# Fitting a nanobody to the helices of a thiamine-binding protein

How can one binder cover a surface that is partly small, uncharged side chains and partly exposed charges? The first calls for a close fit in shape, while the second needs partners that repay the cost of displacing water. This mostly helical site on the thiamine-binding protein of Oceanidesulfovibrio poses both problems.

Target sequence: MSVILNISIFPLDKGENLGEYVARAMNVIKASGLPYVMGPMGTAIEGASVQEVLELAARCYAELEPDCERVYMMMNVDARKGRTEGLRTKVESVQAKMAGGTA

Starting nanobody: EVQLVESGGGLVQPGGSLRLSCAASGVTSNVFLMGWFRQAPGKGREFVATHILLGGTWRTNYADSVKGRFTISRDNAGNSVYLQMNSLRAEDTAVYYCLFMRAPSPGGPRGGEYWGQGTQVTVSS

Backbone model:
């Protein structure tokens, strides 16, 4: 079982000072030990269950809750039975097809 | 009120072992993560090993660079976490930080992360 969560989370009440808060939320993801890939539009995380990745998302919110009056969180979830290492294998599959190119 | 006290760092030869300890006080409820990060000179802080409560189950995770060499453990009361480091290499040289994370509860304590002051591990011949 592979569940991929893409998450983007940030406070709405901090103006230009988002980086420190985003970094605190990302530290929760790093500390979970789950495979992840940071991107410009969010972070992709792979877990073994929907419950696990949604709970991790709630922990990211919990990290910001004490200091932030309003938090915006965007999430997408893709759950697939029989998949393992989906973050790696999905990227590698696309890269292999790109390398095949057209003449 | 929350205090993390680290110990066990030092100078060791390649191939040697060290055991790090972290004792927490004032953190008795809603802890969902305890573990270790490290920071080598000129680099960012990197994940080493954690125990994390997800989906009702405590799970243990290791960075690939330490898997098979390092072992995280905790006491049953959840107030102490340990890192046994075996087969140490020069690249393990870093300041090691203990980390605890606590979830908020409705009407209860705030969540947040708590870091120790760090303990230096130096692997050198």
């Amino acid at each position: 079982m592979s569940v991929i969560l893409n998450i983007s989370i940030f406070p709405l009440d901090k103006g230009e000072n988002l980086g420190e808060y985003v970094a605190r939320a990302m530290n929760v993801i790093k500390a979970s030990g789950l495979p992840y890939v940071m991107g410009p539009m969010g972070t992709a995380i792979e877990g073994a269950s929907v419950q696990e990745v949604l709970e991790l998302a709630a922990r990211c919110y919990a990290e910001l809750e004490p200091d932030c009056e309003r938090v915006y969180m965007m999430m997408n979830v893709d759950a697939r039975k029989g998949r393992t290492e989906g973050l790696r294998t999905k990227v590698e599959s696309v890269q292999a097809k790109m390398a095949g190119g057209t003449a | 009120e929350v205090q993390l006290v680290e110990s066990g760092g030092g100078l060791v030869q390649p191939g040697g072992s060290l055991r790090l300890s972290c004792a927490a006080s004032g953190v008795t409820s809603n802890v969902f993560l305890m573990g270790w990060f490290r920071q080598a000179p000129g680099k960012g802080r990197e994940f080493v090993a954690t125990h994390i409560l997800l989906g009702g189950t405590w799970r243990t995770n290791y960075a690939d660079s330490v898997k098979g060499r390092f072992t995280i453990s905790r006491d049953n009361a959840g107030n102490s976490v340990y890192l046994q480091m075996n087969s140490l290499r020069a690249e393990d040289t870093a300041v090691y930080y203990c980390l605890f994370m606590r979830a908020p509860s409705p009407g209860g304590p705030r969540g947040g992360e708590y870091w120790g002051q760090g303990t230096q591990v130096t692997v050198s011949s």

All structures and binding effects described here are computed predictions, not measurements. Residues are numbered sequentially along each chain, not by an antibody scheme.

At the start, the binder's Leu33, Phe37, Phe47, Thr50, Ile52 and Asn61 gather around target residues Lys30 to Gly33. Binder Arg59 forms a salt bridge with target Glu52, and the CDR3 loop lies by target Ala62, Glu63 and Pro66. Each mutant is made from, and compared with, the best design so far.

## 1. G55Y and P104R

What happens with G55Y in CDR2 and P104R in CDR3?

Predicted binding is stronger, and both mutations are carried forward. Gly55's backbone hydrogen bond to target Glu55 gives way to tyrosine packing against target Gln51. Position 104 shifts from target Ala62 to Pro66, and binder Glu113 gains a hydrogen bond to target Asn27. This mutant alone cannot show which mutation helps.

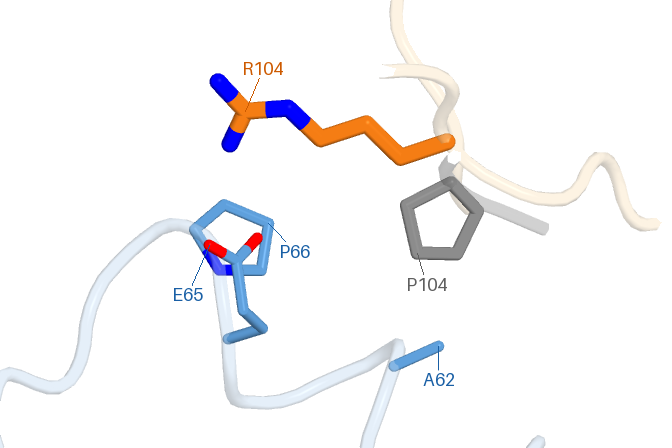
P104R, with the old side chain in gray, the new one in orange, and target Ala62, Glu65 and Pro66 in blue. Throughout, dashed lines are the polar contacts of just the one model drawn; only those that persist from model to model count as bonds in the text.

## 2. L33Y and G112A

How does the design respond to L33Y in CDR1 with G112A in CDR3?

It ranks far worse. Leu33 rested against target Ala31 and Gly112 grazed target Glu63, but the mutant cannot be placed reliably on the target. Both residues grow, so crowding at either is plausible.

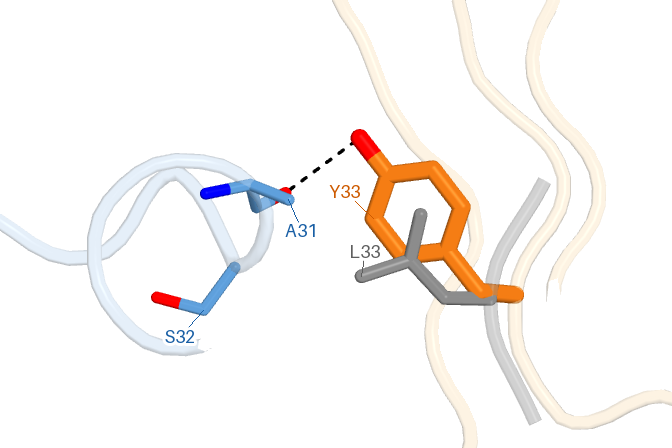
L33Y beside target Ala31 and Ser32.

## 3. G107D

What does an added negative charge, G107D in CDR3, do?

Predicted affinity is about the same, and the mutation is not kept. Neither glycine nor aspartate makes a lasting target contact, so the charge probably stays in water.

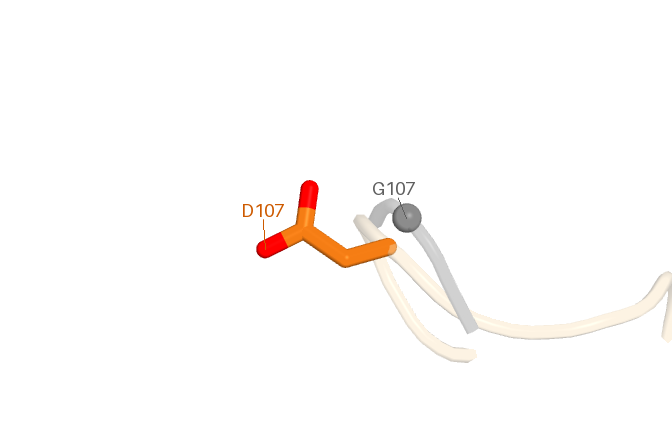
G107D, with no target residue near enough to draw.

## 4. S105I and P106R

What follows from the neighboring CDR3 mutations S105I and P106R?

The result is a predicted gain, and both are kept. Neither old residue engaged the target steadily. Ile105 only brushes target Pro66, whereas Arg106 lies against that proline, hydrogen-bonds to its backbone and forms a salt bridge with target Glu69. Arginine's reach and positive tip seem suited to this acidic edge, though the two mutations are not separated here.

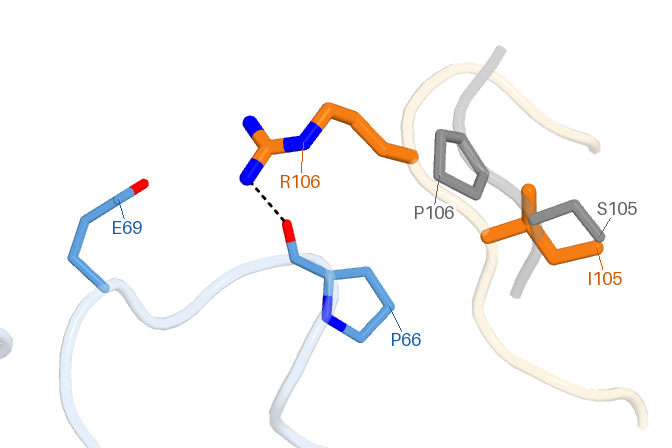
P106R and S105I near target Pro66 and Glu69, with the old binder overlaid on the new pose.

## 5. R106W

How does a large aromatic side chain compare at the same CDR3 position, in R106W?

Computed binding goes down sharply, so Arg106 stays. Tryptophan holds no stable target contact, losing arginine's links to target Pro66 and Glu69. This single mutation suggests that bulk cannot replace a flexible, positively charged hydrogen-bond donor.

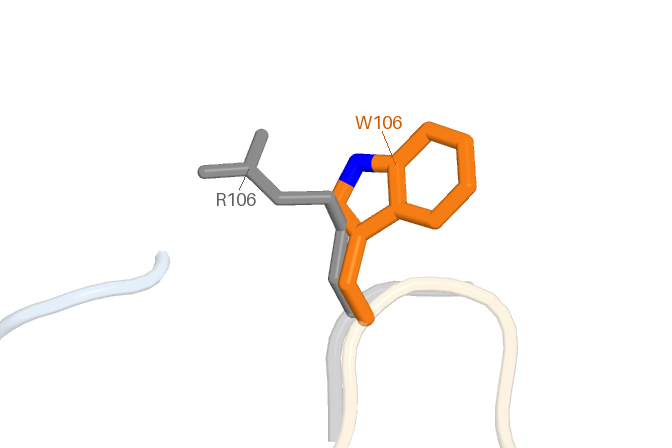
R106W, with the old binder overlaid on the new pose and no target residue within drawing range.

## 6. R102S and R106V

What if R102S and R106V replace two CDR3 arginines?

Predicted affinity is much lower, and neither is kept. Position 102 loses its faint contact with target Glu63. Val106 merely skims target Glu65, without arginine's bonds to Pro66 and Glu69. That fits a need for Arg106, although R102S may share the blame.

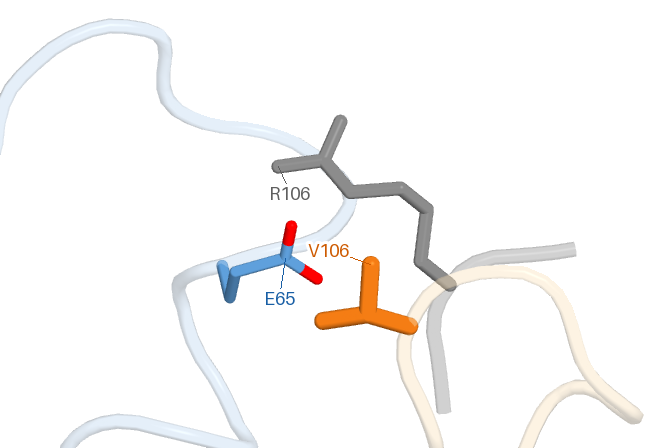
R106V near target Glu65, with the old binder overlaid on the new pose.

## 7. L54R and E113Y

Where do L54R in CDR2 and E113Y in CDR3 leave the design?

They bring a large predicted loss and are dropped. Leu54 lay against target Glu55 and Leu56, and Glu113 against target Asn27. No dependable complex emerges to show what replaces these contacts. Despite the nearby glutamates, arginine may fit poorly where leucine packed, but the tyrosine could equally be responsible.

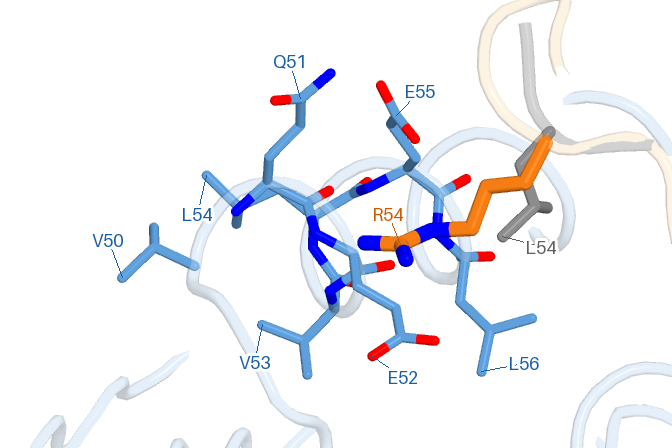
L54R overlaid on the earlier pose, beside target residues including Glu52, Glu55 and Leu56.

## 8. F32A and R104N

What is the effect of shortening two side chains, with F32A in CDR1 and R104N in CDR3?

The mutant ranks far worse, and its placement is uncertain. In the best design so far, Phe32 spans target Val28, Arg59 and Glu63. Arg104 by now forms a salt bridge with target Glu63 and leans on target Arg24 despite their like charges. The shorter replacements probably cannot supply the same packing or charge pairing.

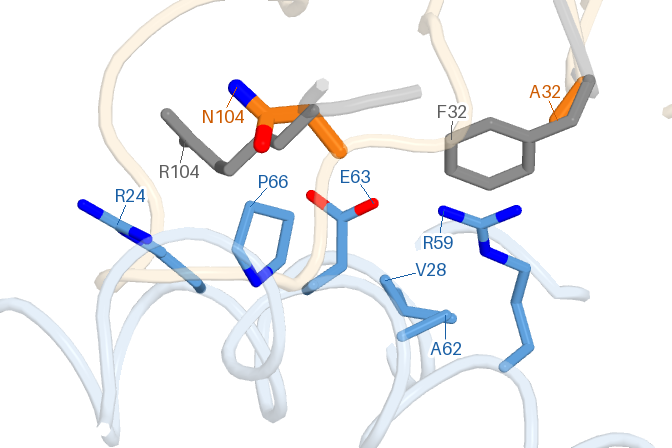
R104N and F32A overlaid on the earlier pose, with target residues including Arg24, Val28, Arg59 and Glu63.

## 9. I52V

What comes of removing a single carbon, through I52V in CDR2?

Predicted binding is much weaker, so isoleucine stays. Ile52 sat against target Ser32, which valine hardly reaches. Binder Thr50 also stops packing against that serine, though it gains a hydrogen bond to its backbone. A close fit here appears to matter more than the contacts gained elsewhere.

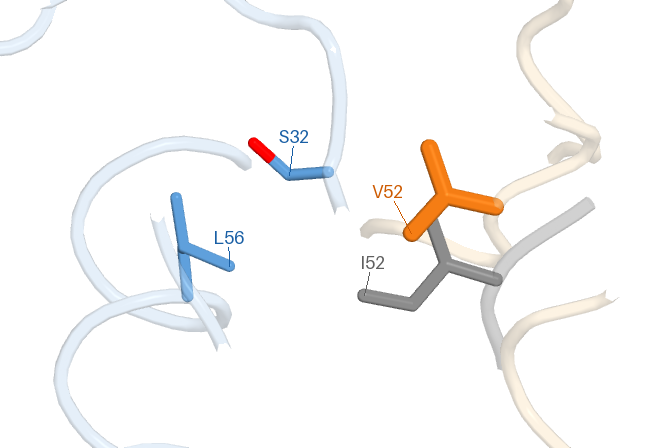
I52V with target Ser32 and Leu56.

## 10. Y55L and R106E

How does Y55L in CDR2 fare alongside R106E in CDR3?

Computed binding goes far down, and both are discarded. Tyr55 had come to rest against target Glu55. Leu55 makes a backbone hydrogen bond to that residue and contacts target Gln51 and Glu52. Glu106 loses all of arginine's contacts and may be repelled by target Glu69, though its effect is not isolated.

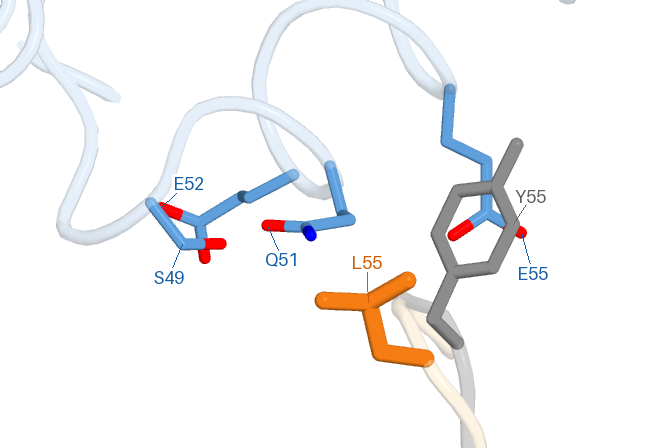
Y55L among target Ser49, Gln51, Glu52 and Glu55, with the old binder overlaid on the new pose.

## 11. R104H and E113T

What do R104H and E113T, both in CDR3, do together?

Predicted affinity is lower, and neither is adopted. His104 only grazes target Glu65, giving up the salt bridge to Glu63. Position 113 trades packing against target Asn27 for hydrogen bonding to Glu63. These neutral bonds apparently do not make up for what is lost.

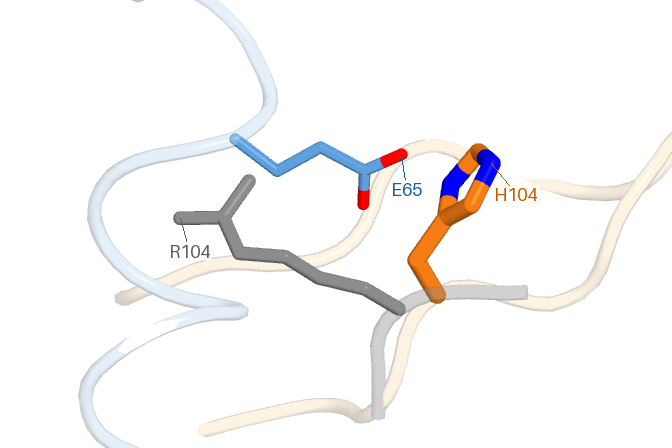
R104H near target Glu65, with the old binder overlaid on the new pose.

## 12. F32L and R104N

What if R104N in CDR3 is paired with F32L in CDR1?

This mutant ranks far worse, with no trustworthy binding arrangement. Leucine is hydrophobic but lacks the flat ring that covered target Val28, Arg59 and Glu63, and asparagine cannot form a salt bridge with Glu63. Because mutant 8 also carries R104N, neither result shows that position 32 must be aromatic.

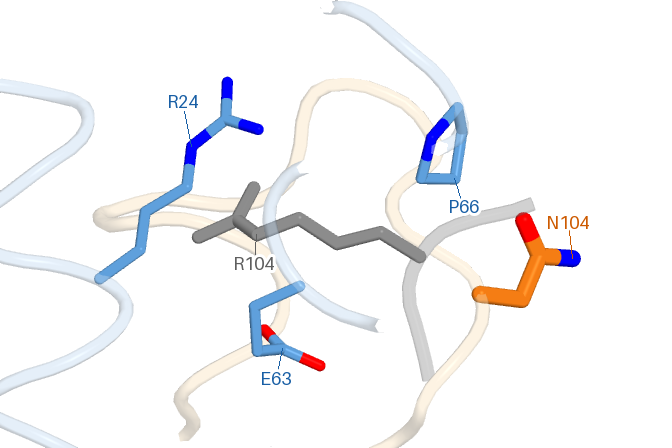
R104N overlaid on the earlier pose, with target Arg24, Glu63 and Pro66.

## 13. F32E and L99E

How do two new glutamates, F32E in CDR1 and L99E in CDR3, affect the design?

The predicted loss is large, and the modelled complex is unreliable. Phe32 lay against target Val28, Arg59 and Glu63, while Leu99 lightly touched target Ala31. Putting charge at either hydrophobic position is probably costly, and Glu32 might also repel target Glu63.

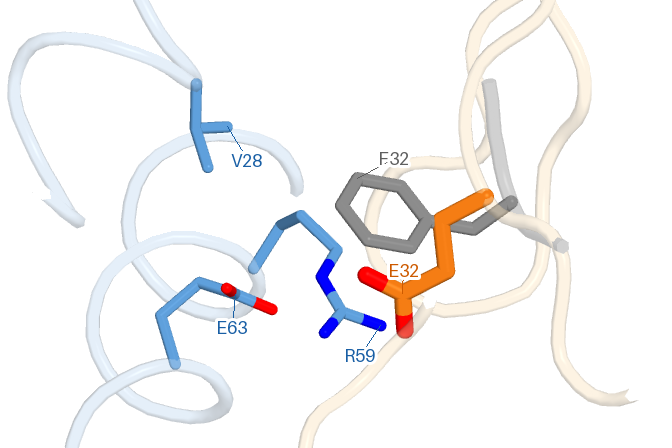
F32E overlaid on the earlier pose, with target Val28, Arg59 and Glu63.

## 14. Y55G

What happens when Y55G restores the original glycine in CDR2?

Computed binding goes up, and glycine is carried forward. Tyrosine's packing against target Glu55 dwindles to a light touch, while binder Phe37 gains contact with target Lys30 and binder Arg59 loses packing against target Glu52. These contacts do not clearly explain the gain, but glycine's backbone freedom may suit the loop. In hindsight, P104R probably drove the gain in mutant 1.

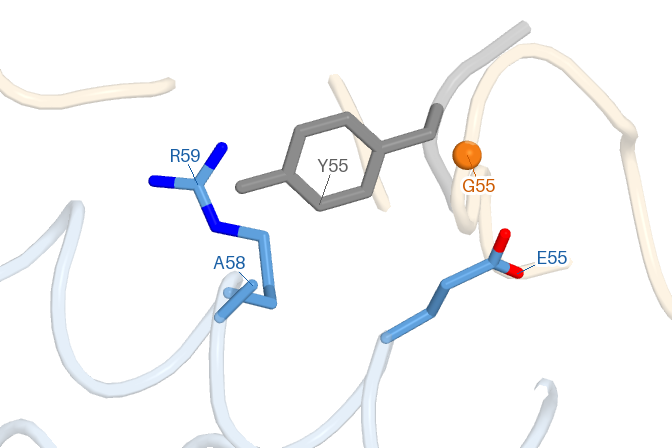
Y55G beside target Glu55, Ala58 and Arg59.

## 15. R102G and R104L

What results from R102G and R104L in CDR3?

Predicted binding is far weaker, so both arginines stay. Neither new residue keeps a steady hold on the target. Arg102's slight contact with target Glu63 disappears, as do Arg104's salt bridge to it and packing against target Arg24. Losing the bridge is a likely cause, although glycine could also loosen the loop.

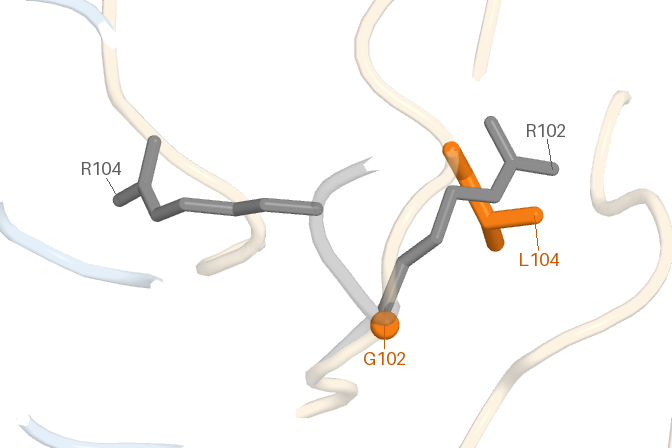
R104L and R102G, with the old binder overlaid on the new pose and no target residue close enough to show.

## 16. T50L

What does a larger, nonpolar side chain do in CDR2, with T50L?

Predicted affinity is far lower, and no convincing pose is found. Thr50 hydrogen-bonds to the backbone of target Ala31 and nestles against target Ser32. Leucine has no hydroxyl and needs more room, so it probably sacrifices the bond and crowds the site.

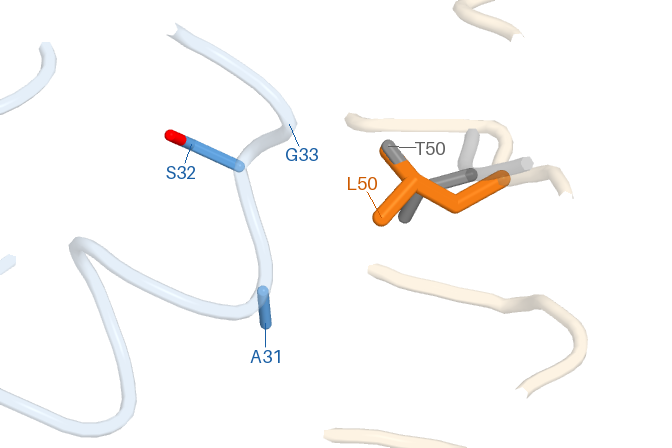
T50L with target Ala31, Ser32 and Gly33.

## 17. T50M and R104L

How does T50M in CDR2 combine with R104L in CDR3?

The pair ranks far worse, leaving the binder's position unresolved. Methionine is flexible, but it too lacks threonine's compact shape and hydroxyl beside target Ala31 and Ser32. Leu104 has no charge to pair with target Glu63. Either mutation could account for the result.

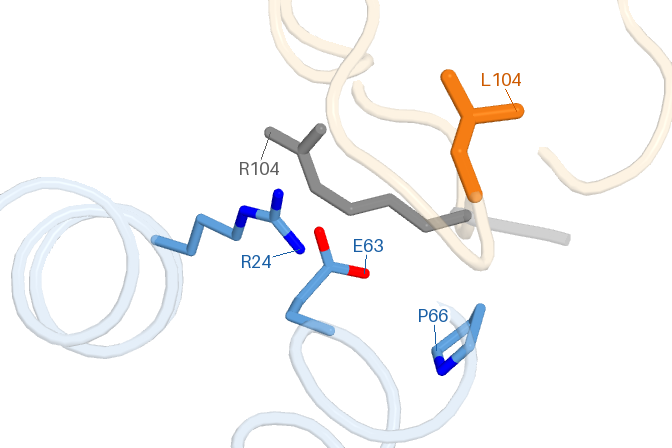
R104L overlaid on the earlier pose, with target Arg24, Glu63 and Pro66.

## What this target wants

The best design overall is mutant 14, whose predicted binding is far stronger than that of the starting nanobody. Its net mutations are P104R, S105I and P106R.

Final nanobody: EVQLVESGGGLVQPGGSLRLSCAASGVTSNVFLMGWFRQAPGKGREFVATHILLGGTWRTNYADSVKGRFTISRDNAGNSVYLQMNSLRAEDTAVYYCLFMRARIRGGPRGGEYWGQGTQVTVSS

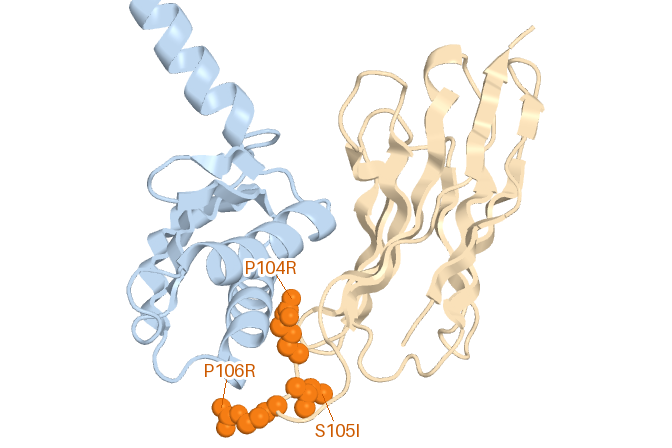
The final complex, with the target in pale blue, the binder in pale orange and the side chains that differ from the start as orange spheres.

The predictions favor a snug fit around target Ala31 and Ser32. In the confidently modelled final complex, binder Thr50 and Asn61 hydrogen-bond to the backbone there, amid hydrophobic Leu33, Phe37, Phe47 and Ile52. Single mutations support a small, hydrogen-bonding side chain at 50 and isoleucine's full length at 52. Binder Phe32, Leu54, Met101 and Glu113 add packing along the helices, though none is tested alone.

Along the target's acidic stretch, the predictions favor long, positive side chains. Binder Arg59 pairs with target Glu52 and Glu55, and binder Arg104 with target Glu63. Binder Arg106 hydrogen-bonds to the backbone of target Pro66, although its earlier salt bridge to Glu69 is absent from the final model.

The same predictions argue against bulky nonpolar residues at binder position 50, a shorter side chain at 52, tyrosine in place of glycine at 55, and giving up arginine at 106. Replacing Phe32 or Arg104 also looks unfavorable, on the weaker evidence of paired mutations.